Designing a nanobody against the sulfurtransferase GlpE

The target is the thiosulfate sulfurtransferase GlpE from the Bacteroidota/Chlorobiota group, a member of the rhodanese family of sulfur-transfer enzymes.

Target sequence: MKKSPVHCRNFITVFKRKRIYTSFMILNSLYLIFIFSGCDYFFPPLSGENLPVEEASNFILKNRDNKDVVLLDIRTKREFDSVKIEGSVNLDFTMPDFPEMVSKLDKEKRYIIIDQNGIKGAMAAELLKEERFTKVHFISGGIESWIKNNLPVQK

Starting nanobody sequence: QVQLVEYGGGSVQAGGYLRLSCVASGSTISDYLLGWYRQAPGKERELVASIILGGYLIYADSVKGRFTISRDNAKNTVYLQMNSLKPEDTAVYYCAAADVYDSSLDYWGQGTQVTVSS

Structure prediction before any mutation:
């Protein structure tokens, strides 16, 4: 299954529609079983805030066309321009305007933070959580781990 | 080149306190983003507390109100005061220093064990 994680709550709500529920009891039974037992098995949630690099790469590949997933590279512009993960955008964590730029981000999206080695990534992830972002992750070991695992980069 | 050495780890009963110190050499800590991290057996290393640009302090939710990060630039030292300790605070605690402008200049200490018994 190559699809993005699916929110199970909507399927549960759909199953409880009165007209469909009463009219299709065999179909509703199969649909209900699928809703209650299936969503997390098909599309498991990410393991946590600190993503192992292989989990991060698999998720990024599956979501490369998903506008609700943002690859946020918090390294300096110079570091970003020299090597980056394809599709990432740069927001330098050390610049004075970082808090202002964070305030303009869509907090409902999922952010995968990319730093050099995971140190600043953990700091940035916690800062975004304090700013009410709810889907925040960073790549364990940063772009160094990405490169060490022979994952693709863009120069 | 910066070297970081942690002190002050040990064993305490739940509800107790410890103060960790991280002494830096080779450069001044005023040029770095500073953090305390911890790693419990079988878990990923996690941020506990940090001092970032402008002296802004960040704490993990699990330690807010109990732990305090601070620094003494004259002693080139970062502290973590840990109060109201819980068994779930048991971990190896690491000091880290991240260069503000050059990510290749990031450093870790060797770690110090903190054990909180119930």
């Amino acid at each position: 299954m190559k699809k993005s994680p699916v929110h199970c709550r909507n399927f549960i709500t759909v199953f409880k529609r009165k007209r469909i529920y009463t009219s299709f009891m065999i179909l509703n039974s199969l649909y209900l079983i699928f809703i209650f037992s299936g969503c997390d098995y098909f599309f498991p949630p990410l393991s946590g805030e600190n993503l192992p690099v292989e989990e991060a790469s698999n998720f990024i590949l599956k979501n490369r066309d998903n506008k609700d997933v943002v690859l946020l590279d918090i390294r300096t512009k110079r570091e970003f321009d020299s090597v980056k993960i394809e599709g990432s955008v740069n927001l330098d964590f050390t610049m004075p305007d970082f808090p202002e730029m964070v305030s303009k981000l869509d907090k409902e999206k999922r952010y995968i933070i990319i730093d050099q080695n995971g140190i600043k990534g953990a700091m940035a992830a916690e800062l975004l959580k304090e700013e009410r972002f709810t889907k925040v992750h960073f790549i364990s070991g940063g772009i160094e781990s990405w490169i060490k695992n022979n994952l693709p980069v863009q120069k | 080149q910066v070297q970081l050495v942690e002190y002050g780890g040990g064993s305490v009963q739940a509800g107790g306190y410890l103060r960790l110190s991280c002494v830096a050499s080779g450069s001044t800590i005023s040029d770095y983003l500073l953090g305390w991290y911890r790693q419990a057996p079988g878990k990923e290393r996690e941020l506990v507390a940090s001092i970032i640009l402008g002296g802004y302090l960040i704490y993990a939710d699990s330690v807010k109100g109990r732990f305090t990060i601070s620094r003494d630039n004259a002693k080139n030292t970062v502290y973590l005061q840990m109060n109201s300790l819980k068994p779930e605070d048991t971990a190896v605690y690491y000091c880290a220093a991240a260069d503000v402008y050059d990510s290749s200049l990031d450093y870790w200490g060797q770690g110090t064990q903190v054990t909180v018994s119930s």

Residues are numbered sequentially along each chain, not by an antibody scheme. The site centres on a helical stretch of the target bearing Ile119, Lys120, Met123, Glu126, Leu127 and Glu130. Nearby are target Glu79 and the loops carrying Phe93, Thr94, Gln116 and Asn117. The nanobody meets this surface with its three CDR loops and part of its framework. Every structure and outcome described here is computed rather than measured.

1. What happens when the starting nanobody receives p.Thr28Ser in CDR1 and p.Val100Leu in CDR3? The pair is predicted to stabilize the complex. Binder position 28 has no lasting contact with the target as either threonine or serine. Val100 rests against target Thr94, whereas the longer leucine only grazes target Thr76, Thr94 and Lys120. Binder Ala96 and Ala98, however, now meet target Ile119, so the benefit may come from a better seating of CDR3. Neither change can be credited alone, and both are kept in the working design, the baseline for what follows.

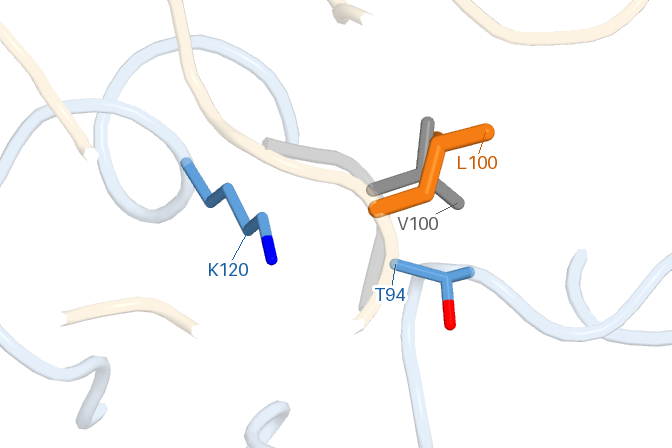
The p.Val100Leu change beside target Thr94 and Lys120, with the old side chain in gray, the new one in orange and target residues in blue. Throughout, dashed lines are the polar contacts of just the one model drawn; a bond that most other predictions lack is treated as absent in the text.

2. How does p.Ala98Tyr in CDR3 fare? It is predicted to destabilize the complex severely. Binder Ala98 fits its methyl group against target Ile119 and Lys120, but the tyrosine mutant cannot be placed reliably, so there are no new contacts to interpret. A reasonable inference is that the space is too tight for an aromatic ring. The working design keeps alanine.

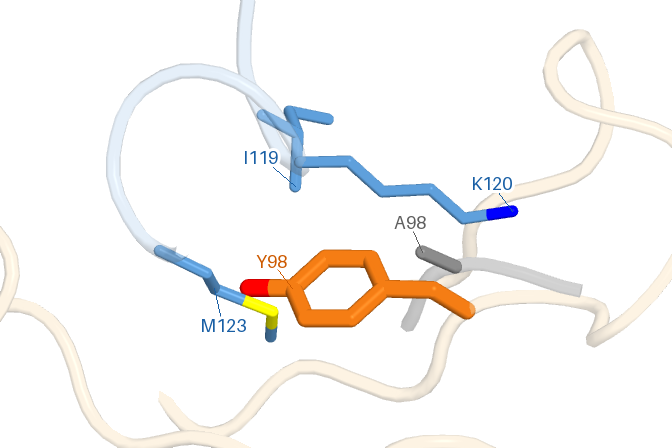
The p.Ala98Tyr change with target Ile119, Lys120 and Met123.

3. What follows from combining p.Ile58His in CDR2 with p.Leu100Gln in CDR3? Together they are predicted to destabilize the complex. Binder Ile58 lies against target Glu126 and Leu127. Histidine keeps the Leu127 contact but trades Glu126 for Glu130, to which it hydrogen-bonds, while binder Tyr56 loses its own bond to that glutamate. Binder Gln100 settles against target Thr94, which leucine only brushes, and binder Ala98 and Asp106 lose their packing with target Ile119. The new contacts apparently fail to repay those lost, though either change could be responsible. Neither is kept.

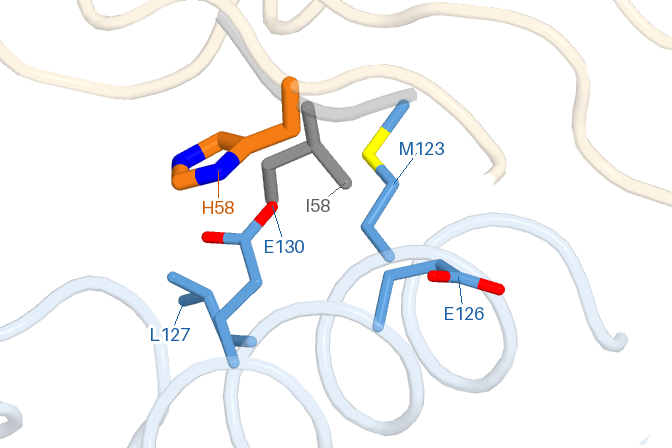
The p.Ile58His change with target Met123, Glu126, Leu127 and Glu130.

4. What is the effect of p.Leu34Pro in CDR1 together with p.Leu57Val in CDR2? A large destabilization is predicted, and the mutant is set aside. Binder Leu34 skims target Met123 and proline makes no steady contact, while position 57 stays at the fringe of target Glu130. The interface shifts more widely: binder Glu44, Ile58 and Asp61 gain contacts with target Asn50, Met123 and Lys129, respectively. Meanwhile binder Leu33 and Tyr37 lose packing with target Lys120 and Ile119, and the backbone of binder Arg45 loses its hydrogen bond to target Asn50. One or both leucines may therefore support the shape of the binding surface.

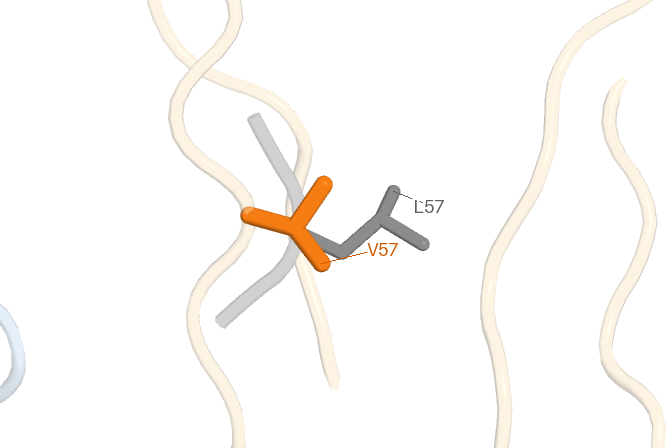
The p.Leu57Val change, with no target residue near enough to be drawn.

5. What does p.Ile58Lys do on its own? This change is predicted to destabilize the complex strongly. The lysine lies against target Glu130 and forms a salt bridge with it, but gives up isoleucine's packing with target Glu126 and Leu127. Binder Tyr56 again loses its hydrogen bond to target Glu130, and binder Ile52 parts from target Phe93. As with histidine, a polar side chain here seems to take a neighbour's partner at the expense of a snug nonpolar fit. Ile58 stays.

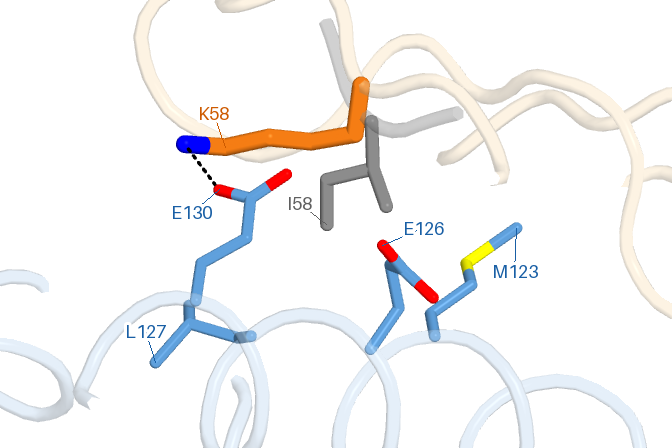
The p.Ile58Lys change among target Met123, Glu126, Leu127 and Glu130.

6. How does the complex respond to p.Leu34Ser? The prediction is a sharp destabilization. Serine gives up only a faint contact with target Met123, yet binder Ala96 and Ala98 also leave target Ile119, and binder Arg45 loses its backbone bond to target Asn50. New salt bridges, from binder Asp61 to target Lys129 and from binder Lys64 to target Glu130, do not compensate. This single change shows that Leu34 matters in its own right, probably because its hydrophobic bulk braces the nanobody fold. The leucine is retained.

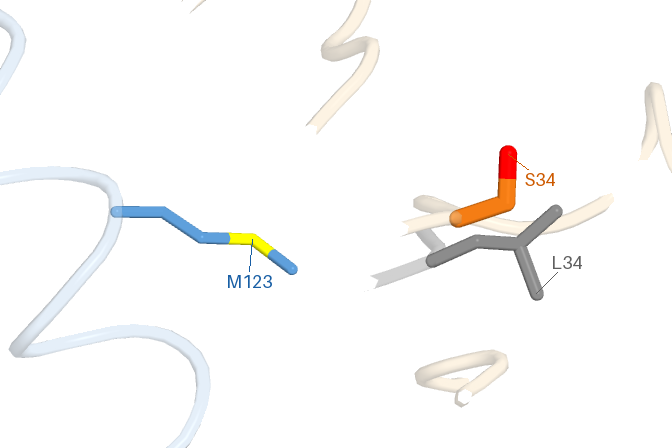
The p.Leu34Ser change next to target Met123.

7. What comes of p.Asp102His in CDR3? It is predicted to destabilize the complex by a wide margin. Binder Asp102 sits near target Glu79, another negative charge, and histidine removes that pairing while making little contact itself. Binder Asp61 and Lys64 gain the same salt bridges as in the previous mutant, but binder Tyr37, Ala96 and Ala98 all lose packing with target Ile119. The aspartate may help hold CDR3 in a shape that is worth more than relief of the local repulsion. It remains in the working design.

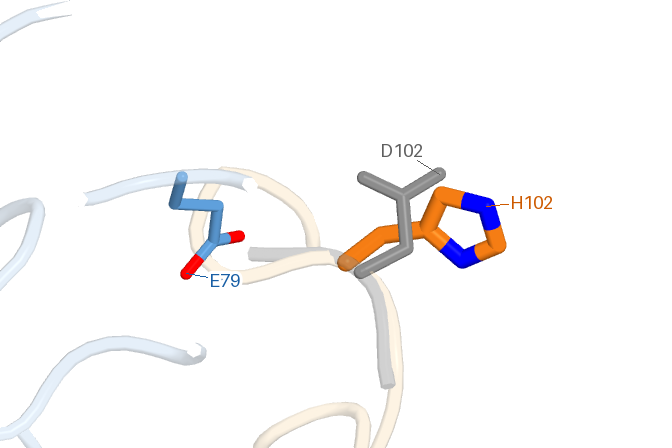
The p.Asp102His change next to target Glu79.

8. Where does p.Leu33Gln in CDR1 lead? Glutamine is predicted to destabilize the complex and is not adopted. Binder Leu33 nestles among target Phe93, Lys120 and Met123, whereas glutamine reaches only Phe93 and Met123. An aromatic ring, a methionine and the hydrocarbon stem of a lysine make a largely nonpolar setting, which probably suits leucine better than an amide that needs hydrogen-bond partners.

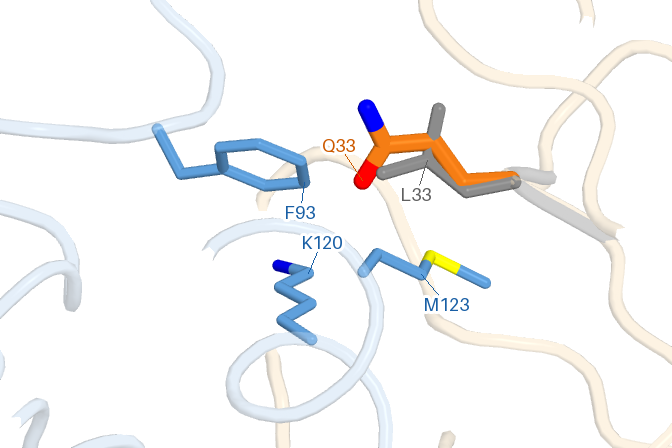
The p.Leu33Gln change with target Phe93, Lys120 and Met123.

9. What if CDR3 takes both p.Leu100Phe and p.Tyr101Leu? The two are predicted to destabilize the complex greatly. Before and after, binder position 100 only grazes target Thr76, Thr94 and Lys120, and position 101 only grazes target Thr76 and Glu79. The contacts do not explain the result, and the two changes cannot be separated. Both are dropped.

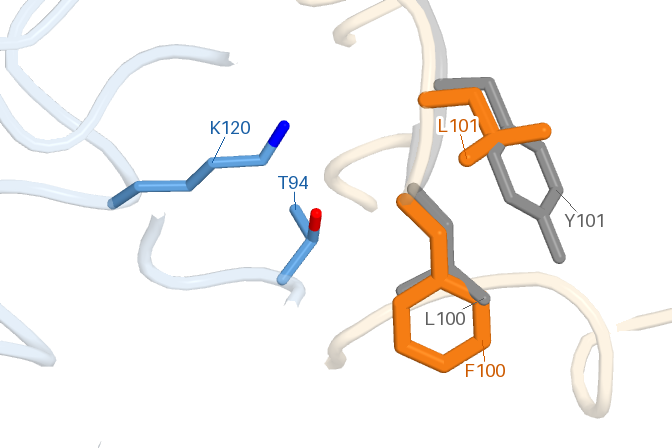
The p.Leu100Phe and p.Tyr101Leu changes with target Thr94 and Lys120.

10. What is the effect of p.Tyr56Arg in CDR2? Arginine is predicted to stabilize the complex. Binder Tyr56 leans on target Leu127 and hydrogen-bonds to target Glu130. Arginine preserves the Leu127 contact and forms salt bridges with target Glu130 and Glu131, although binder Ala98 slips away from target Ile119. The likely advantage is that its long stem covers the leucine while its positive tip reaches the acidic patch. Unlike lysine at position 58, it adds charge pairing without surrendering its own packing. Arg56 joins Ser28 and Leu100 in the working design.

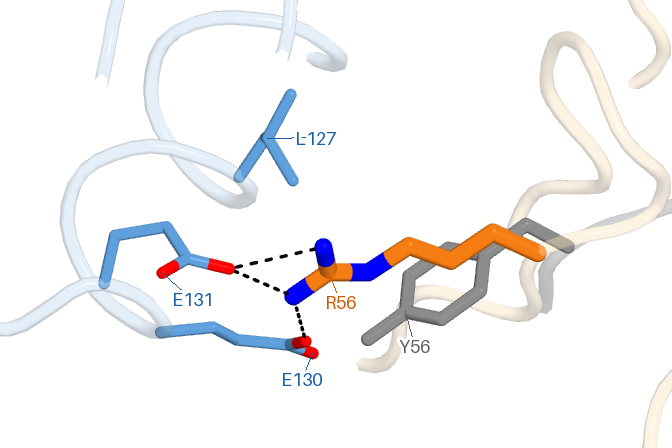
The p.Tyr56Arg change with target Leu127, Glu130 and Glu131.

11. How do p.Ile52Leu and p.Leu53Ser perform together in CDR2? They are predicted to destabilize the complex, so neither is carried forward. Binder position 52 touches target Phe93, Met123 and Leu127 with either side chain. At position 53, leucine's packing against target Thr94 gives way to a hydrogen bond from serine to that residue's backbone. Binder Ile58 also gains contact with target Met123 and Glu130. The hydrogen bond may be a poor exchange for nonpolar cover, but the altered branching at position 52 could also be the cause.

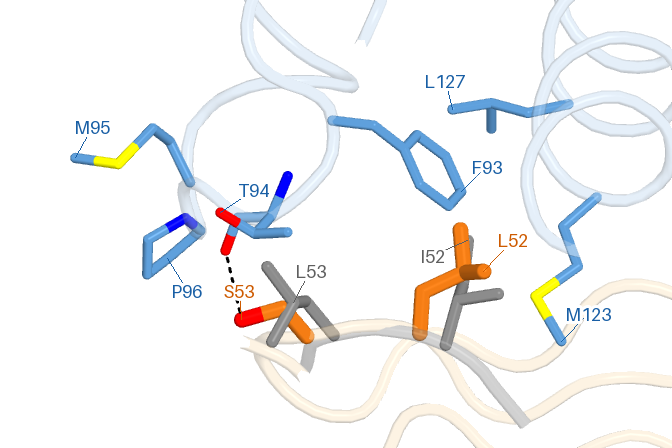
The p.Ile52Leu and p.Leu53Ser changes with target Phe93, Thr94, Met95, Pro96, Met123 and Leu127.

12. What results from p.Tyr59Arg in CDR2 with p.Asp106Tyr in CDR3? The computed effect is to destabilize the complex. Binder position 59 has only marginal contact with target Glu126 and Glu130 in either form. Binder Asp106 hydrogen-bonds to target Asn117 and lies against target Ile119. Tyrosine touches both, but its hydrogen bond goes to target Glu144 instead. Losing the Asn117 bond may be costly, or Tyr59 may have a structural role within the nanobody. The working design is unchanged.

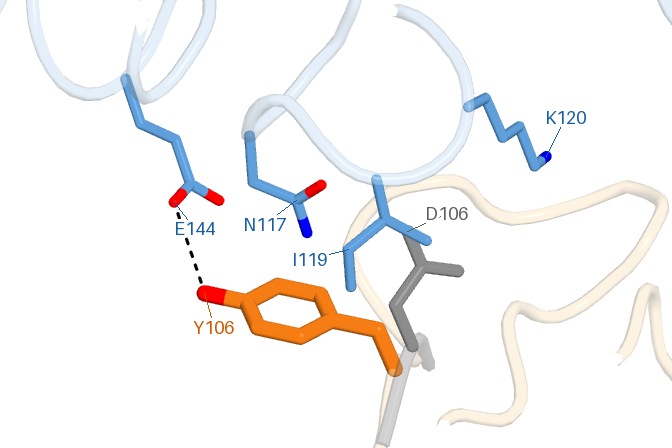
The p.Asp106Tyr change with target Asn117, Ile119, Lys120 and Glu144.

13. What happens when p.Tyr59Arg is paired with p.Leu33Glu? This combination is predicted to destabilize the complex heavily and is discarded. Binder Arg59 again hardly reaches target Glu126 and Glu130. Binder Glu33 keeps contact with target Phe93 and Met123, but loses leucine's contact with target Lys120 and forms no salt bridge to it. Placing a charge in this nonpolar setting is probably costly, in line with the glutamine mutant, although Arg59 may contribute to the loss.

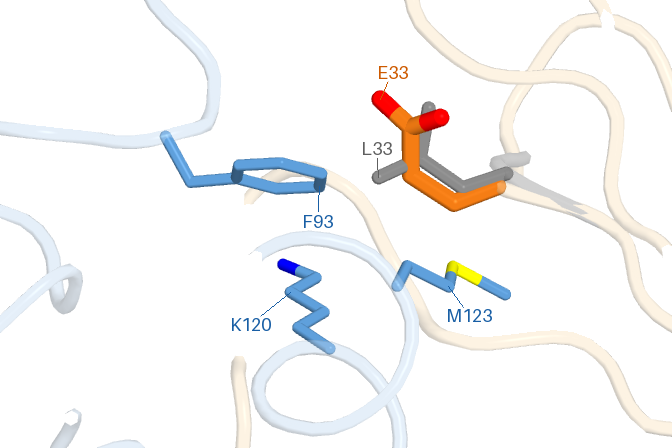
The p.Leu33Glu change among target Phe93, Lys120 and Met123.

14. How does p.Gly35Phe in CDR1 turn out? Phenylalanine is predicted to destabilize the complex. Binder Gly35 scarcely meets target Met123, whereas the ring presses against target Ile119 and Met123. In return, binder Leu33, Ile52 and Ala98 lose their contacts with target Met123, Leu127 and Lys120, respectively. The added bulk seems to act as a wedge, lifting its neighbours off the target. Glycine stays.

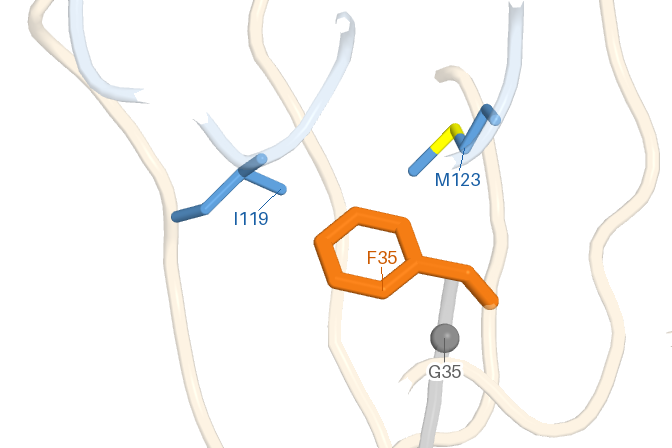
The p.Gly35Phe change beside target Ile119 and Met123.

15. What do p.Asp99His and p.Leu100Pro do together in CDR3? They are predicted to stabilize the complex, and both are kept. Binder position 99 hydrogen-bonds through its backbone to target Lys120 with either side chain. In the working design, binder Leu100 has a backbone hydrogen bond to target Thr94, and proline preserves it while also packing against the threonine. The proline ring may stiffen the loop in a suitable shape as well, but its contribution cannot be separated from that of histidine.

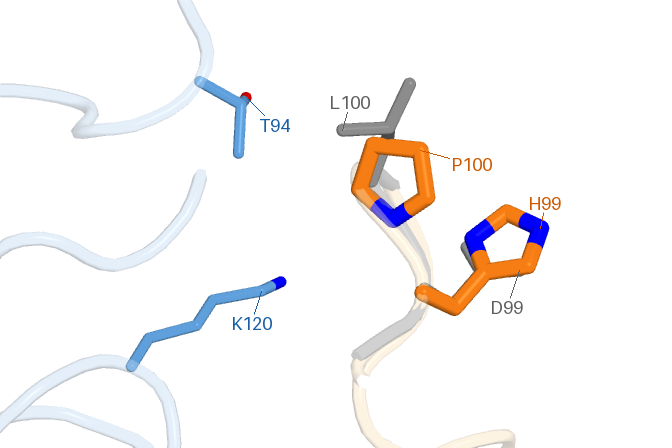
The p.Asp99His and p.Leu100Pro changes with target Thr94 and Lys120.

This last mutant is the best design overall, with a complex predicted to be far more stable than that of the starting nanobody. Relative to the start, it carries p.Thr28Ser, p.Tyr56Arg, p.Asp99His and p.Val100Pro, and its interface is modelled with confidence.

Final sequence: QVQLVEYGGGSVQAGGYLRLSCVASGSSISDYLLGWYRQAPGKERELVASIILGGRLIYADSVKGRFTISRDNAKNTVYLQMNSLKPEDTAVYYCAAAHPYDSSLDYWGQGTQVTVSS

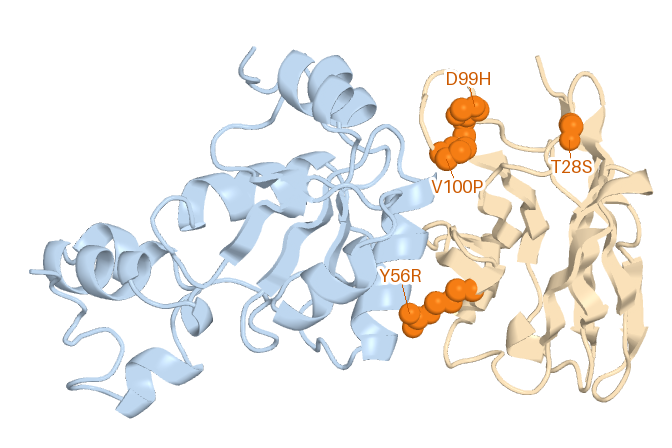
The whole final complex, with the target in pale blue, the binder in pale orange and the side chains that differ from the start as orange spheres.

The predictions favor a binder that covers target Phe93, Met123 and Leu127 with aliphatic side chains. Binder Leu33 and Ile58 have the clearest support, and Ile52 with Leu53, which rests on target Thr94, is preferred to the alternative pair tried. At the acidic edge, arginine at binder position 56 is favored, reaching target Glu130 and Glu131 while still covering Leu127. Binder Tyr37 and Trp108 pack around target Ile119, and binder Leu47 lies along the same helix, although these framework positions go untested.

In CDR3, the favored His99 and Pro100 make backbone hydrogen bonds to target Lys120 and Thr94, while binder Ser103 and Asp106 supply polar contacts to target Glu79 and Asn117. The predictions also favor keeping binder Gly35 and Ala98 small, and retaining Leu34 and Asp102 despite their unpromising direct contacts. They argue against aromatic bulk at binder positions 35 and 98, polar or charged side chains at 33 and 58, and new salt bridges that come at the cost of the central nonpolar fit.